Mutating a nanobody against a T9SS sorting domain protein

The target was a T9SS type A sorting domain-containing protein from a Rhodothermaceae bacterium.

Target sequence: MRGARTSIQRDPAEIPNGFTLSQNYPNPFNPQTKIEFEMKDGGFAKLKVYDVLGREVATLVDEHLAAGKYTATFNAANTLASGTYVYQLEVAGHRLSGKMMLVK

Starting nanobody, numbered sequentially along the chain: EVQLVESGGGLVQPGGSLRLSCAASGSTSGVLMMAWYRQAPGKGRELVAGIWDDGDIIYADSVKGRFTISRDNAKNTLYLQMNSLRPEDTAVYYCAFLRIDPRNSDIRLYWGQGTLVTVSS

Modelled complex:
């Protein structure tokens, strides 16, 4: 079972306007980057990373989260090649994605 | 449910050109990248060129300056113009769409059947 990671849950008094998924930072990265997202409503959240062959290489979030602002940390395994990766957030029927570049 | 049919492969001399086409039918909603991959004998599949949904275009280093990917949205067709072909470009070329599966939200690669390109004297 791949583990999910959520670094910080931000103060709920900062009410998000909607569901958002930010560009990872740093980008390009090696081997660590952070992905911020916002949830205006609570729900089951999945944040996964895929390579360009459509293979899932990590699950960063796979749990119920309250409304709020979150930061997930991705650490690329040593076995991953340099190149473009896709990250996708699914929460409450919303599907948001971005791409990021690993440069070793 | 999406179907991809490649055409335009064949035998060509080194230095020659080929234009590959990929006709898409079925639903194209949720596509993140439209791309060409290739597989040389005894090797795995590798990304050759792709057009992301935001319009960003990427190329493998080995083909930069020689290959051009493009799309005709009206015809739902993806193209690969291959110039200055070399023997190491010999491979089966596959059209593929990296797509969000509408049923379960997984990202999956949907493949065509492939078209053979042989670069030889």
């Amino acid at each position: 079972m791949r583990g999910a990671r959520t670094s910080i849950q931000r103060d709920p008094a900062e009410i998000p306007n909607g569901f958002t998924l930010s560009q990872n930072y740093p980008n390009p990265f090696n081997p660590q980057t952070k992905i911020e997202f916002e949830m205006k409503d609570g729900g089951f959240a999945k944040l996964k990373v895929y390579d360009v062959l459509g293979r899932e290489v990590a699950t960063l979030v796979d749990e119920h989260l309250a409304a709020g602002k979150y930061t997930a940390t991705f650490n690329a395994a040593n076995t991953l090649a340099s190149g473009t990766y896709v990250y996708q957030l699914e929460v409450a029927g919303h599907r948001l994605s971005g791409k990021m570049m690993l440069v070793k | 449910e999406v179907q991809l049919v490649e055409s335009g492969g064949g035998l060509v001399q080194p230095g020659g050109s080929l234009r590959l086409s990929c006709a898409a039918s079925g639903s194209t909603s949720g596509v993140l990248m439209m791309a060409w991959y290739r597989q040389a004998p005894g090797k795995g599949r590798e990304l050759v060129a792709g057009i992301w949904d935001d319009g960003d275009i990427i190329y493998a280093d080995s083909v930069k300056g020689r290959f051009t990917i493009s799309r005709d949205n009206a015809k739902n067709t993806l193209y690969l113009q291959m110039n200055s072909l070399r023997p190491e470009d010999t491979a089966v070329y596959y059209c593929a769409f990296l797509r969000i599966d509408p049923r379960n939200s997984d990202i999956r690669l949907y493949w065509g059947q492939g078209t053979l390109v042989t670069v030889s004297s």

All structures and binding effects described here were computed, and none was measured.

Step 1 introduced M33F/W52Q/S105D, and predicted affinity fell sharply. In the starting design, our first template, binder W52 lay against target V52, T84, V86 and K99, with CDR1's M33 nearby, while S105 in CDR3 hydrogen-bonded to target Q88, E90 and R95. The variant could not be placed reliably. Losing the broad tryptophan ring, or putting an acid beside E90, may have been responsible.

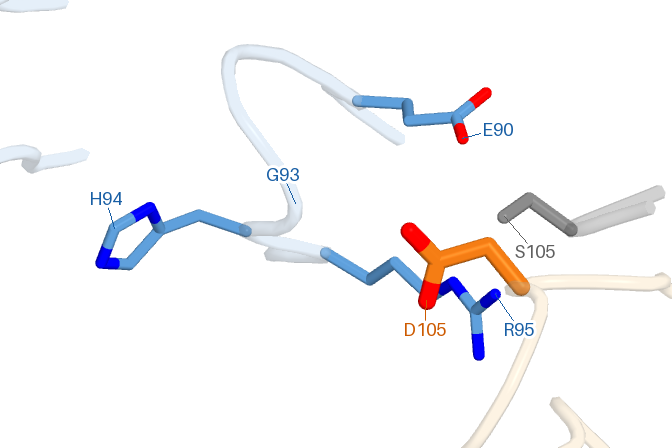
S105D laid onto the earlier pose near target E90 and R95, with the old side chain gray, the new one orange and target residues blue. Throughout, dashed lines are the polar contacts of just the one model drawn; the text counts only contacts that most of the models share.

Step 2, L32T/P102A, was predicted to diminish binding greatly. Binder L32 had only grazed target V86 and S97, and P102 had a backbone hydrogen bond to target R95. No dependable pose emerged. Alanine can make the same bond, so proline may have mattered by shaping CDR3.

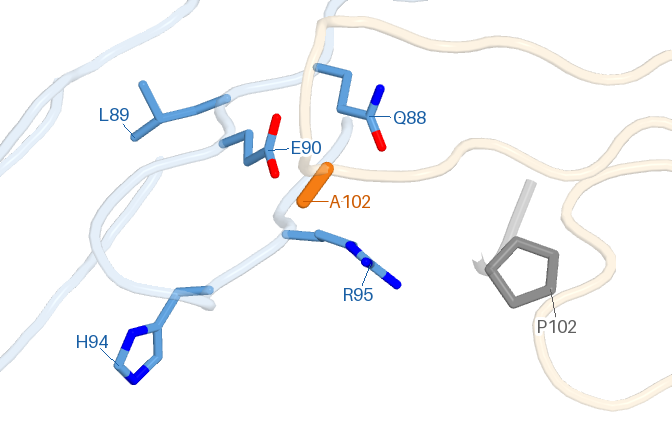
P102A laid onto the earlier pose near target Q88, E90 and R95.

With L32F/S105F/I107F in step 3, the modelled interaction got much weaker. Binder F32 pressed against target V86, S97 and G98, and F107 covered target Y50, V86 and Q88 as isoleucine had. F105 still touched target E90 and R95 but lacked the serine's hydrogen bonds. Extra nonpolar surface apparently compensated poorly at this charged spot.

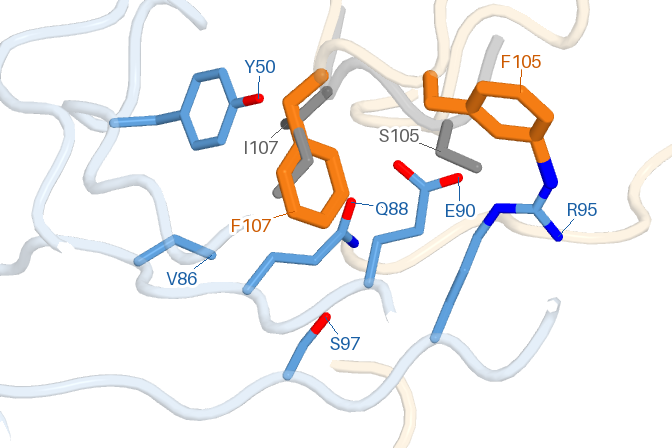
S105F/I107F with target Y50, V86, Q88, E90 and R95.

Step 4 brought D54A/D106S/I107A, and predicted affinity dropped steeply. The mutations removed the acids that formed salt bridges from binder D54 to target K99 and from binder D106 to target K48, and shrank the side chain covering target Y50 and V86. No trustworthy pose remained to tell these losses apart.

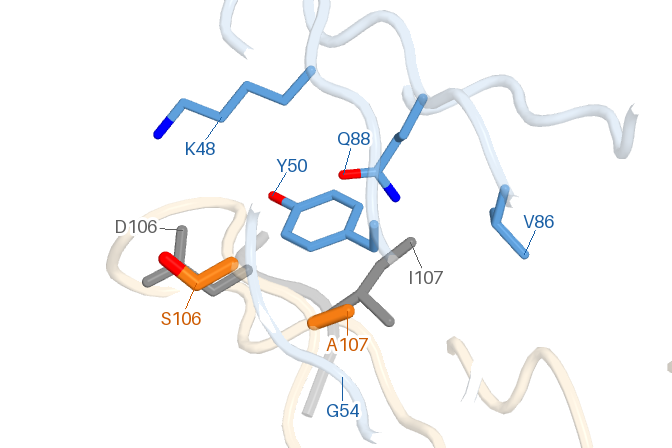
I107A/D106S with target K48, Y50, V86 and Q88.

In step 5, T28F/I100T/S105G was predicted to boost binding, and it became the template. Binder I100 had just brushed target Q88, whereas threonine's hydroxyl offered a polar partner, and T100 hydrogen-bonded to it. G105 kept the backbone bond to Q88 while giving up target E90 and R95, so the serine's side-chain contacts were dispensable here. Binder position 28 had no lasting contact before or after.

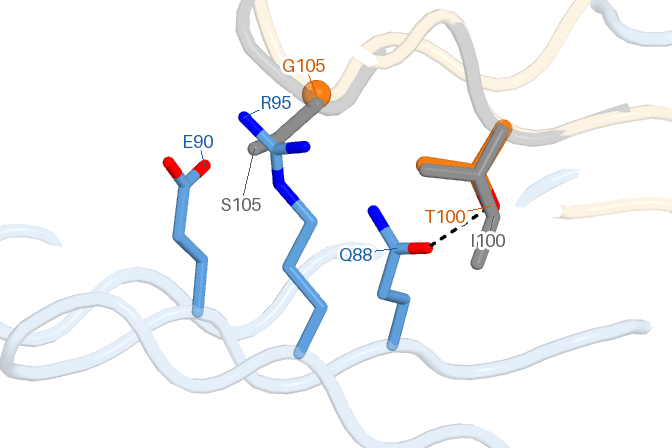
S105G/I100T with target Q88, E90 and R95.

Step 6 tested I107N/L109V, and the modelled interaction weakened drastically. Binder I107 had rested on the target's strands and L109 on the target loop residue L53. The variant had no reliable pose, perhaps because a polar amide suited the greasy surface of target Y50 and V86 badly.

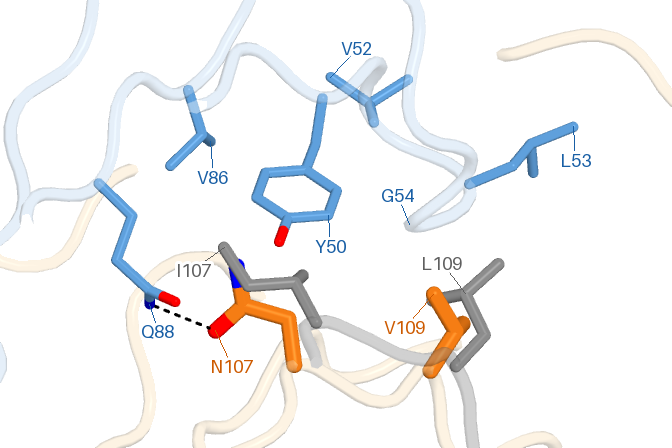
I107N/L109V with target Y50, L53, V86 and Q88.

For T100I/D101N/L109M in step 7, predicted affinity fell a long way. Restoring binder I100 removed the bond to target Q88, and N101 lost the aspartate's faint contact with target R95. M109 still met target L53, now joined by binder W111, but binder L47 left target V52 and P102 lost its bond to R95. The damage seemed spread across the interface.

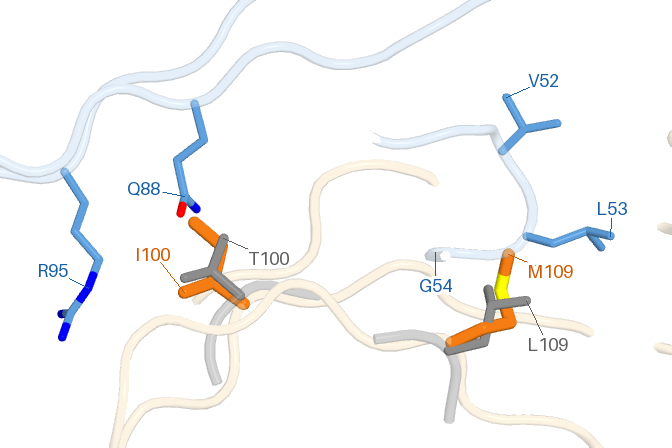
L109M/T100I with target V52, L53, Q88 and R95.

Step 8, W52E/D54Y/T100K, made the modelled interaction far weaker. It replaced CDR2's large ring with a charge, removed an acid paired with target K99, and swapped the threonine bonded to target Q88 for lysine. Any of these could explain why no convincing pose was found.

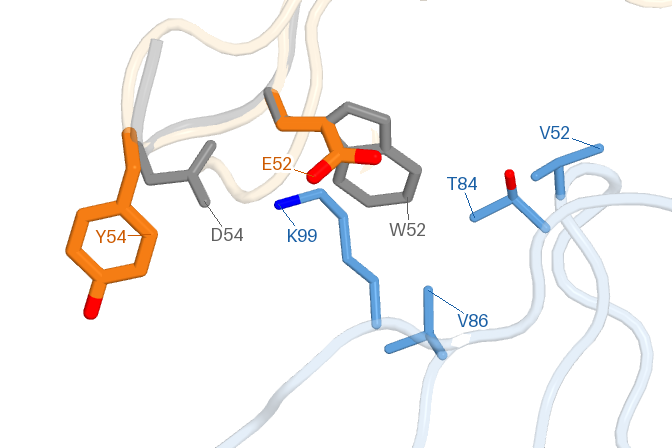
W52E/D54Y laid onto the earlier pose near target V52, T84, V86 and K99.

Step 9 combined W52E/D101Y, and predicted affinity plunged. Binder D101 had only skimmed target R95, which made W52 the likelier reason the pose became uncertain. Glutamate might reach target K99, but it could hardly cover target V52 and V86 as tryptophan did.

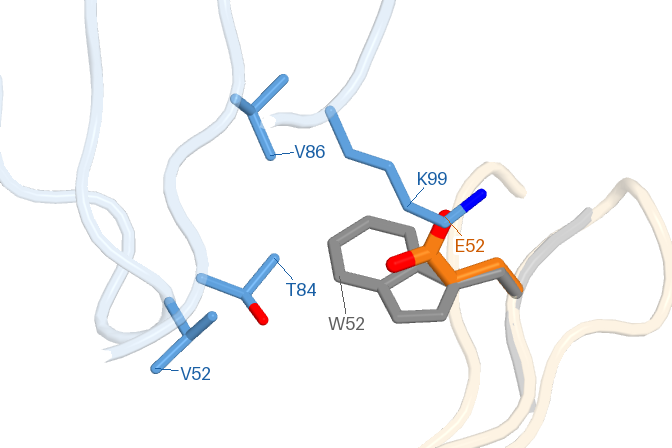
W52E laid onto the earlier pose near target V52, T84, V86 and K99.

In step 10, D54Y/N104D/I107Y was predicted to diminish binding severely. Binder N104 had sat at the fringe, near target E90 and R95. The other mutations removed a charge partner for target K99 and put a bulky ring where isoleucine had fitted, both plausible reasons for the lack of a settled pose.

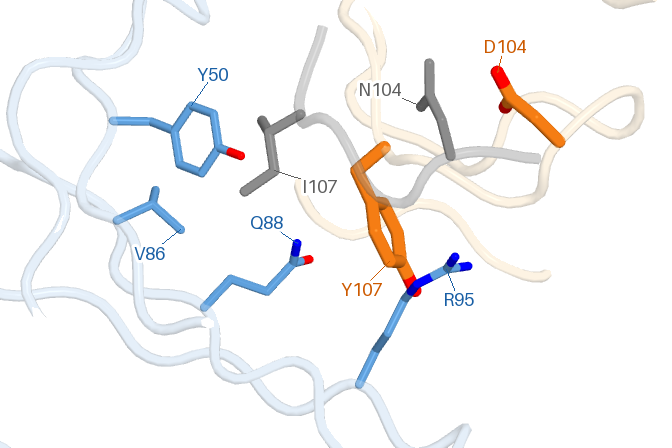
I107Y/N104D laid onto the earlier pose near target Y50, V86, Q88 and R95.

Step 11 made L32Y/P102G/D106F, and the modelled interaction got much weaker. In this template, binder D106 only grazed target K48 and Y50, as L32 did target V86 and S97, while P102 still bonded to target R95. The variant could not be positioned with confidence, possibly because the rings crowded the interface or glycine loosened CDR3.

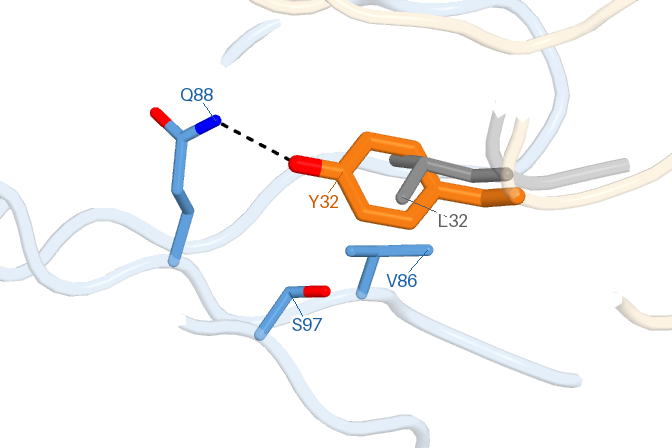
L32Y with target V86, Q88 and S97.

With D106N/L109V in step 12, predicted affinity rose, and both mutations entered the template. Binder N106 turned a marginal contact into hydrogen bonds with target K48 and Y50, fitting an amide's ability to both donate and accept. The smaller V109 still reached target L53. Binder T100 settled against target R95 as P102 lost its bond there. Since valine was tolerated here, I107N looked the likelier cause in step 6.

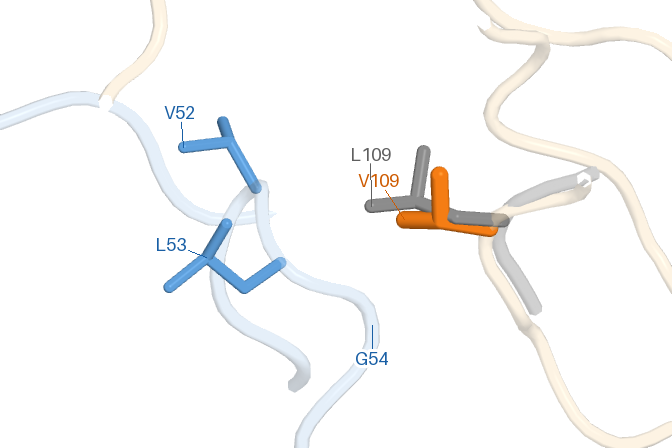
L109V with target V52, L53 and G54.

Step 13 introduced L32Y/L98W/I107M, and predicted affinity fell heavily. Binder Y32 bonded to the backbone of target G98, and W98 filled space against target V52, G54 and V86. However, M107 lost isoleucine's contact with V86, binder W52 left target V52, and the bonds from binder G105 to target Q88 and binder N106 to target Y50 disappeared. The new bulk may have displaced better contacts.

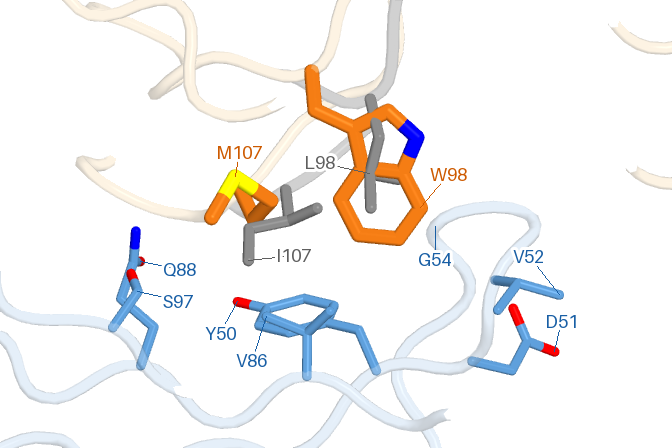
I107M/L98W with target Y50, V52, G54, V86 and Q88.

Step 14, N104R/G105R/N106Y, was predicted to diminish binding. Binder R105 gained a salt bridge to target E90, but sat near the like-charged target R95 and lacked glycine's backbone bond to target Q88. Y106 gave up the asparagine's hydrogen bonds, and R104 made no stable contact. The new bridge apparently did not cover those costs.

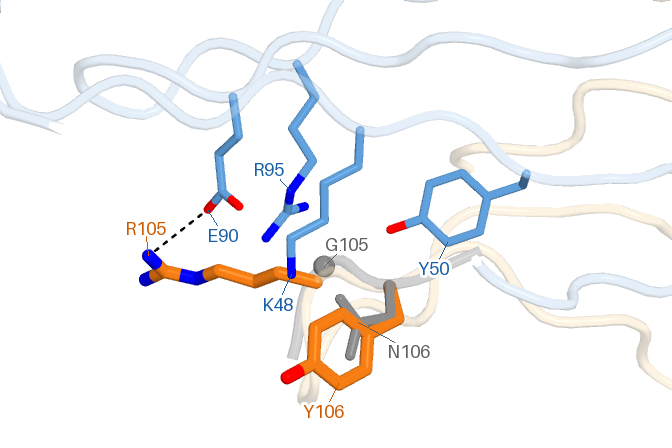
G105R/N106Y with target K48, Y50, E90 and R95.

After N104D/R108K in step 15, predicted affinity was essentially unchanged, and the template stayed. Binder position 104 remained at the edge near target R95, and position 108 still just brushed target G54. Such peripheral contacts seemed to matter little.

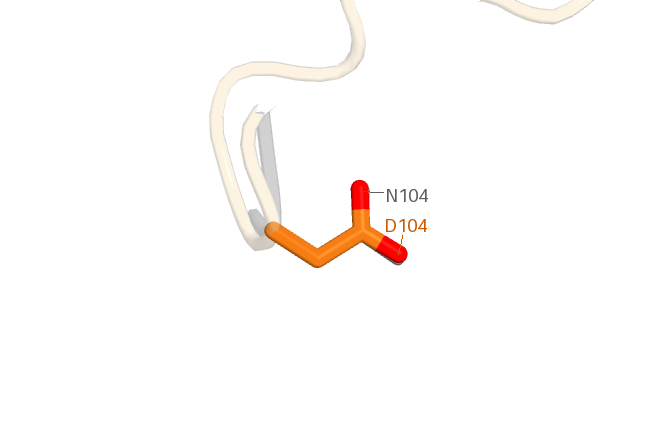
N104D, with no target residue near enough to be drawn.

Step 16 brought S29F/I58E/R99K, and the modelled interaction got stronger, giving a new template. In CDR2, I58 had hardly reached target T84, whereas E58 hydrogen-bonded to it, a natural pairing of carboxylate and hydroxyl. Binder F29 grazed target R95, and framework Y37 gained packing on target V52. The binder's position 99 stayed out of steady contact. The new bond was a plausible contributor, though it was not tested alone.

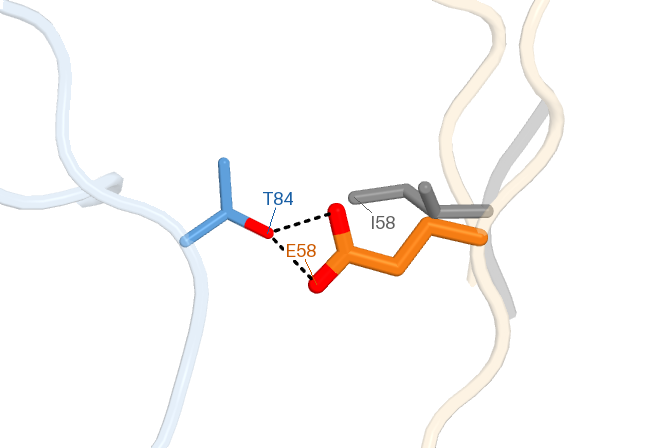
I58E with target T84.

In step 17, T100F/N106S/I107R sent predicted affinity sharply down. Binder T100 by then only brushed target Q88 and R95. The other mutations shortened the side chain bonded to target K48 and Y50 and put a charge over target V86, which may explain why no credible pose emerged.

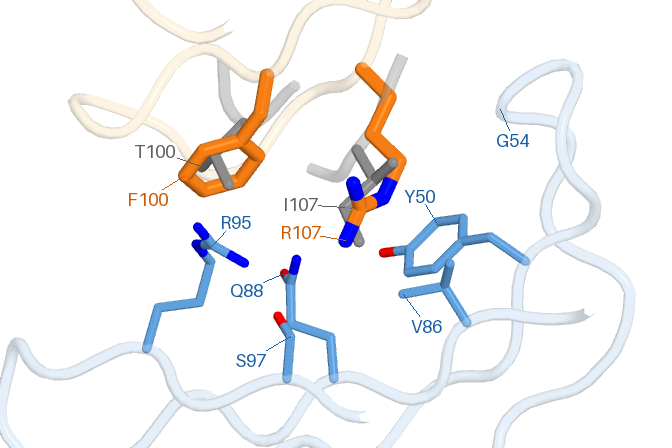
I107R/T100F with target Y50, V86, Q88 and R95.

Step 18 tested F29L/E58M/L98V, and the modelled interaction got weaker. Binder M58 touched target T84 without the hydrogen bond, L29 lost the light contact with target R95, and V98 reached less of the target than leucine had. Binder M33 and W52 also slipped off target V52, and G105 lost its bond to target Q88.

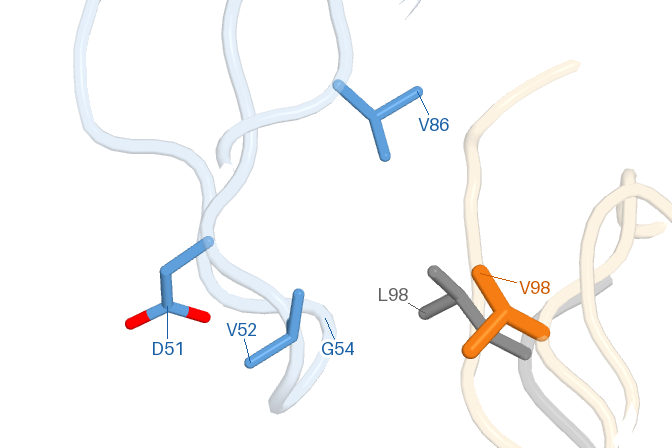
L98V with target D51, V52, G54 and V86.

The best design was therefore the template from step 16, carrying T28F/S29F/I58E/R99K/I100T/S105G/D106N/L109V. Its predicted affinity was far above that of the start, and its interface was modelled with confidence.

Final sequence: EVQLVESGGGLVQPGGSLRLSCAASGSFFGVLMMAWYRQAPGKGRELVAGIWDDGDIEYADSVKGRFTISRDNAKNTLYLQMNSLRPEDTAVYYCAFLKTDPRNGNIRVYWGQGTLVTVSS

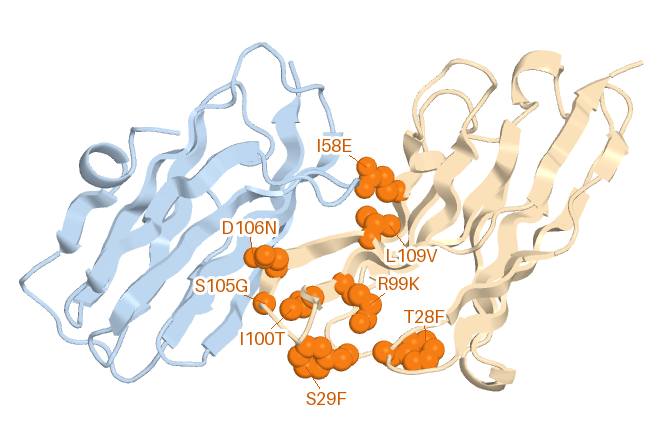
The final complex, with the target pale blue, the binder pale orange and side chains that differ from the start as orange spheres.

So what did this target want? Mutations always came in groups, so each preference is an inference. The predictions favored a hydrophobic cradle for target V52 and L53, built from binder M33, Y37, L47, V109 and W111, with Y37 also bonding to the loop's backbone. On the strands they favored tryptophan at binder 52 and isoleucine at 107, since every variant replacing either had far lower predicted affinity.

Around that core, they favored acids at binder 54 and 56 for target K99, glutamate at 58 for target T84, and asparagine at 106 for target K48 and Y50. Near target Q88, they favored a small polar residue at binder 100 and a glycine at 105 bonding through its backbone. They weighed against replacing binder L32, L98 or P102, and against bulky side chains at 100, 105 and 106, even where these added contacts.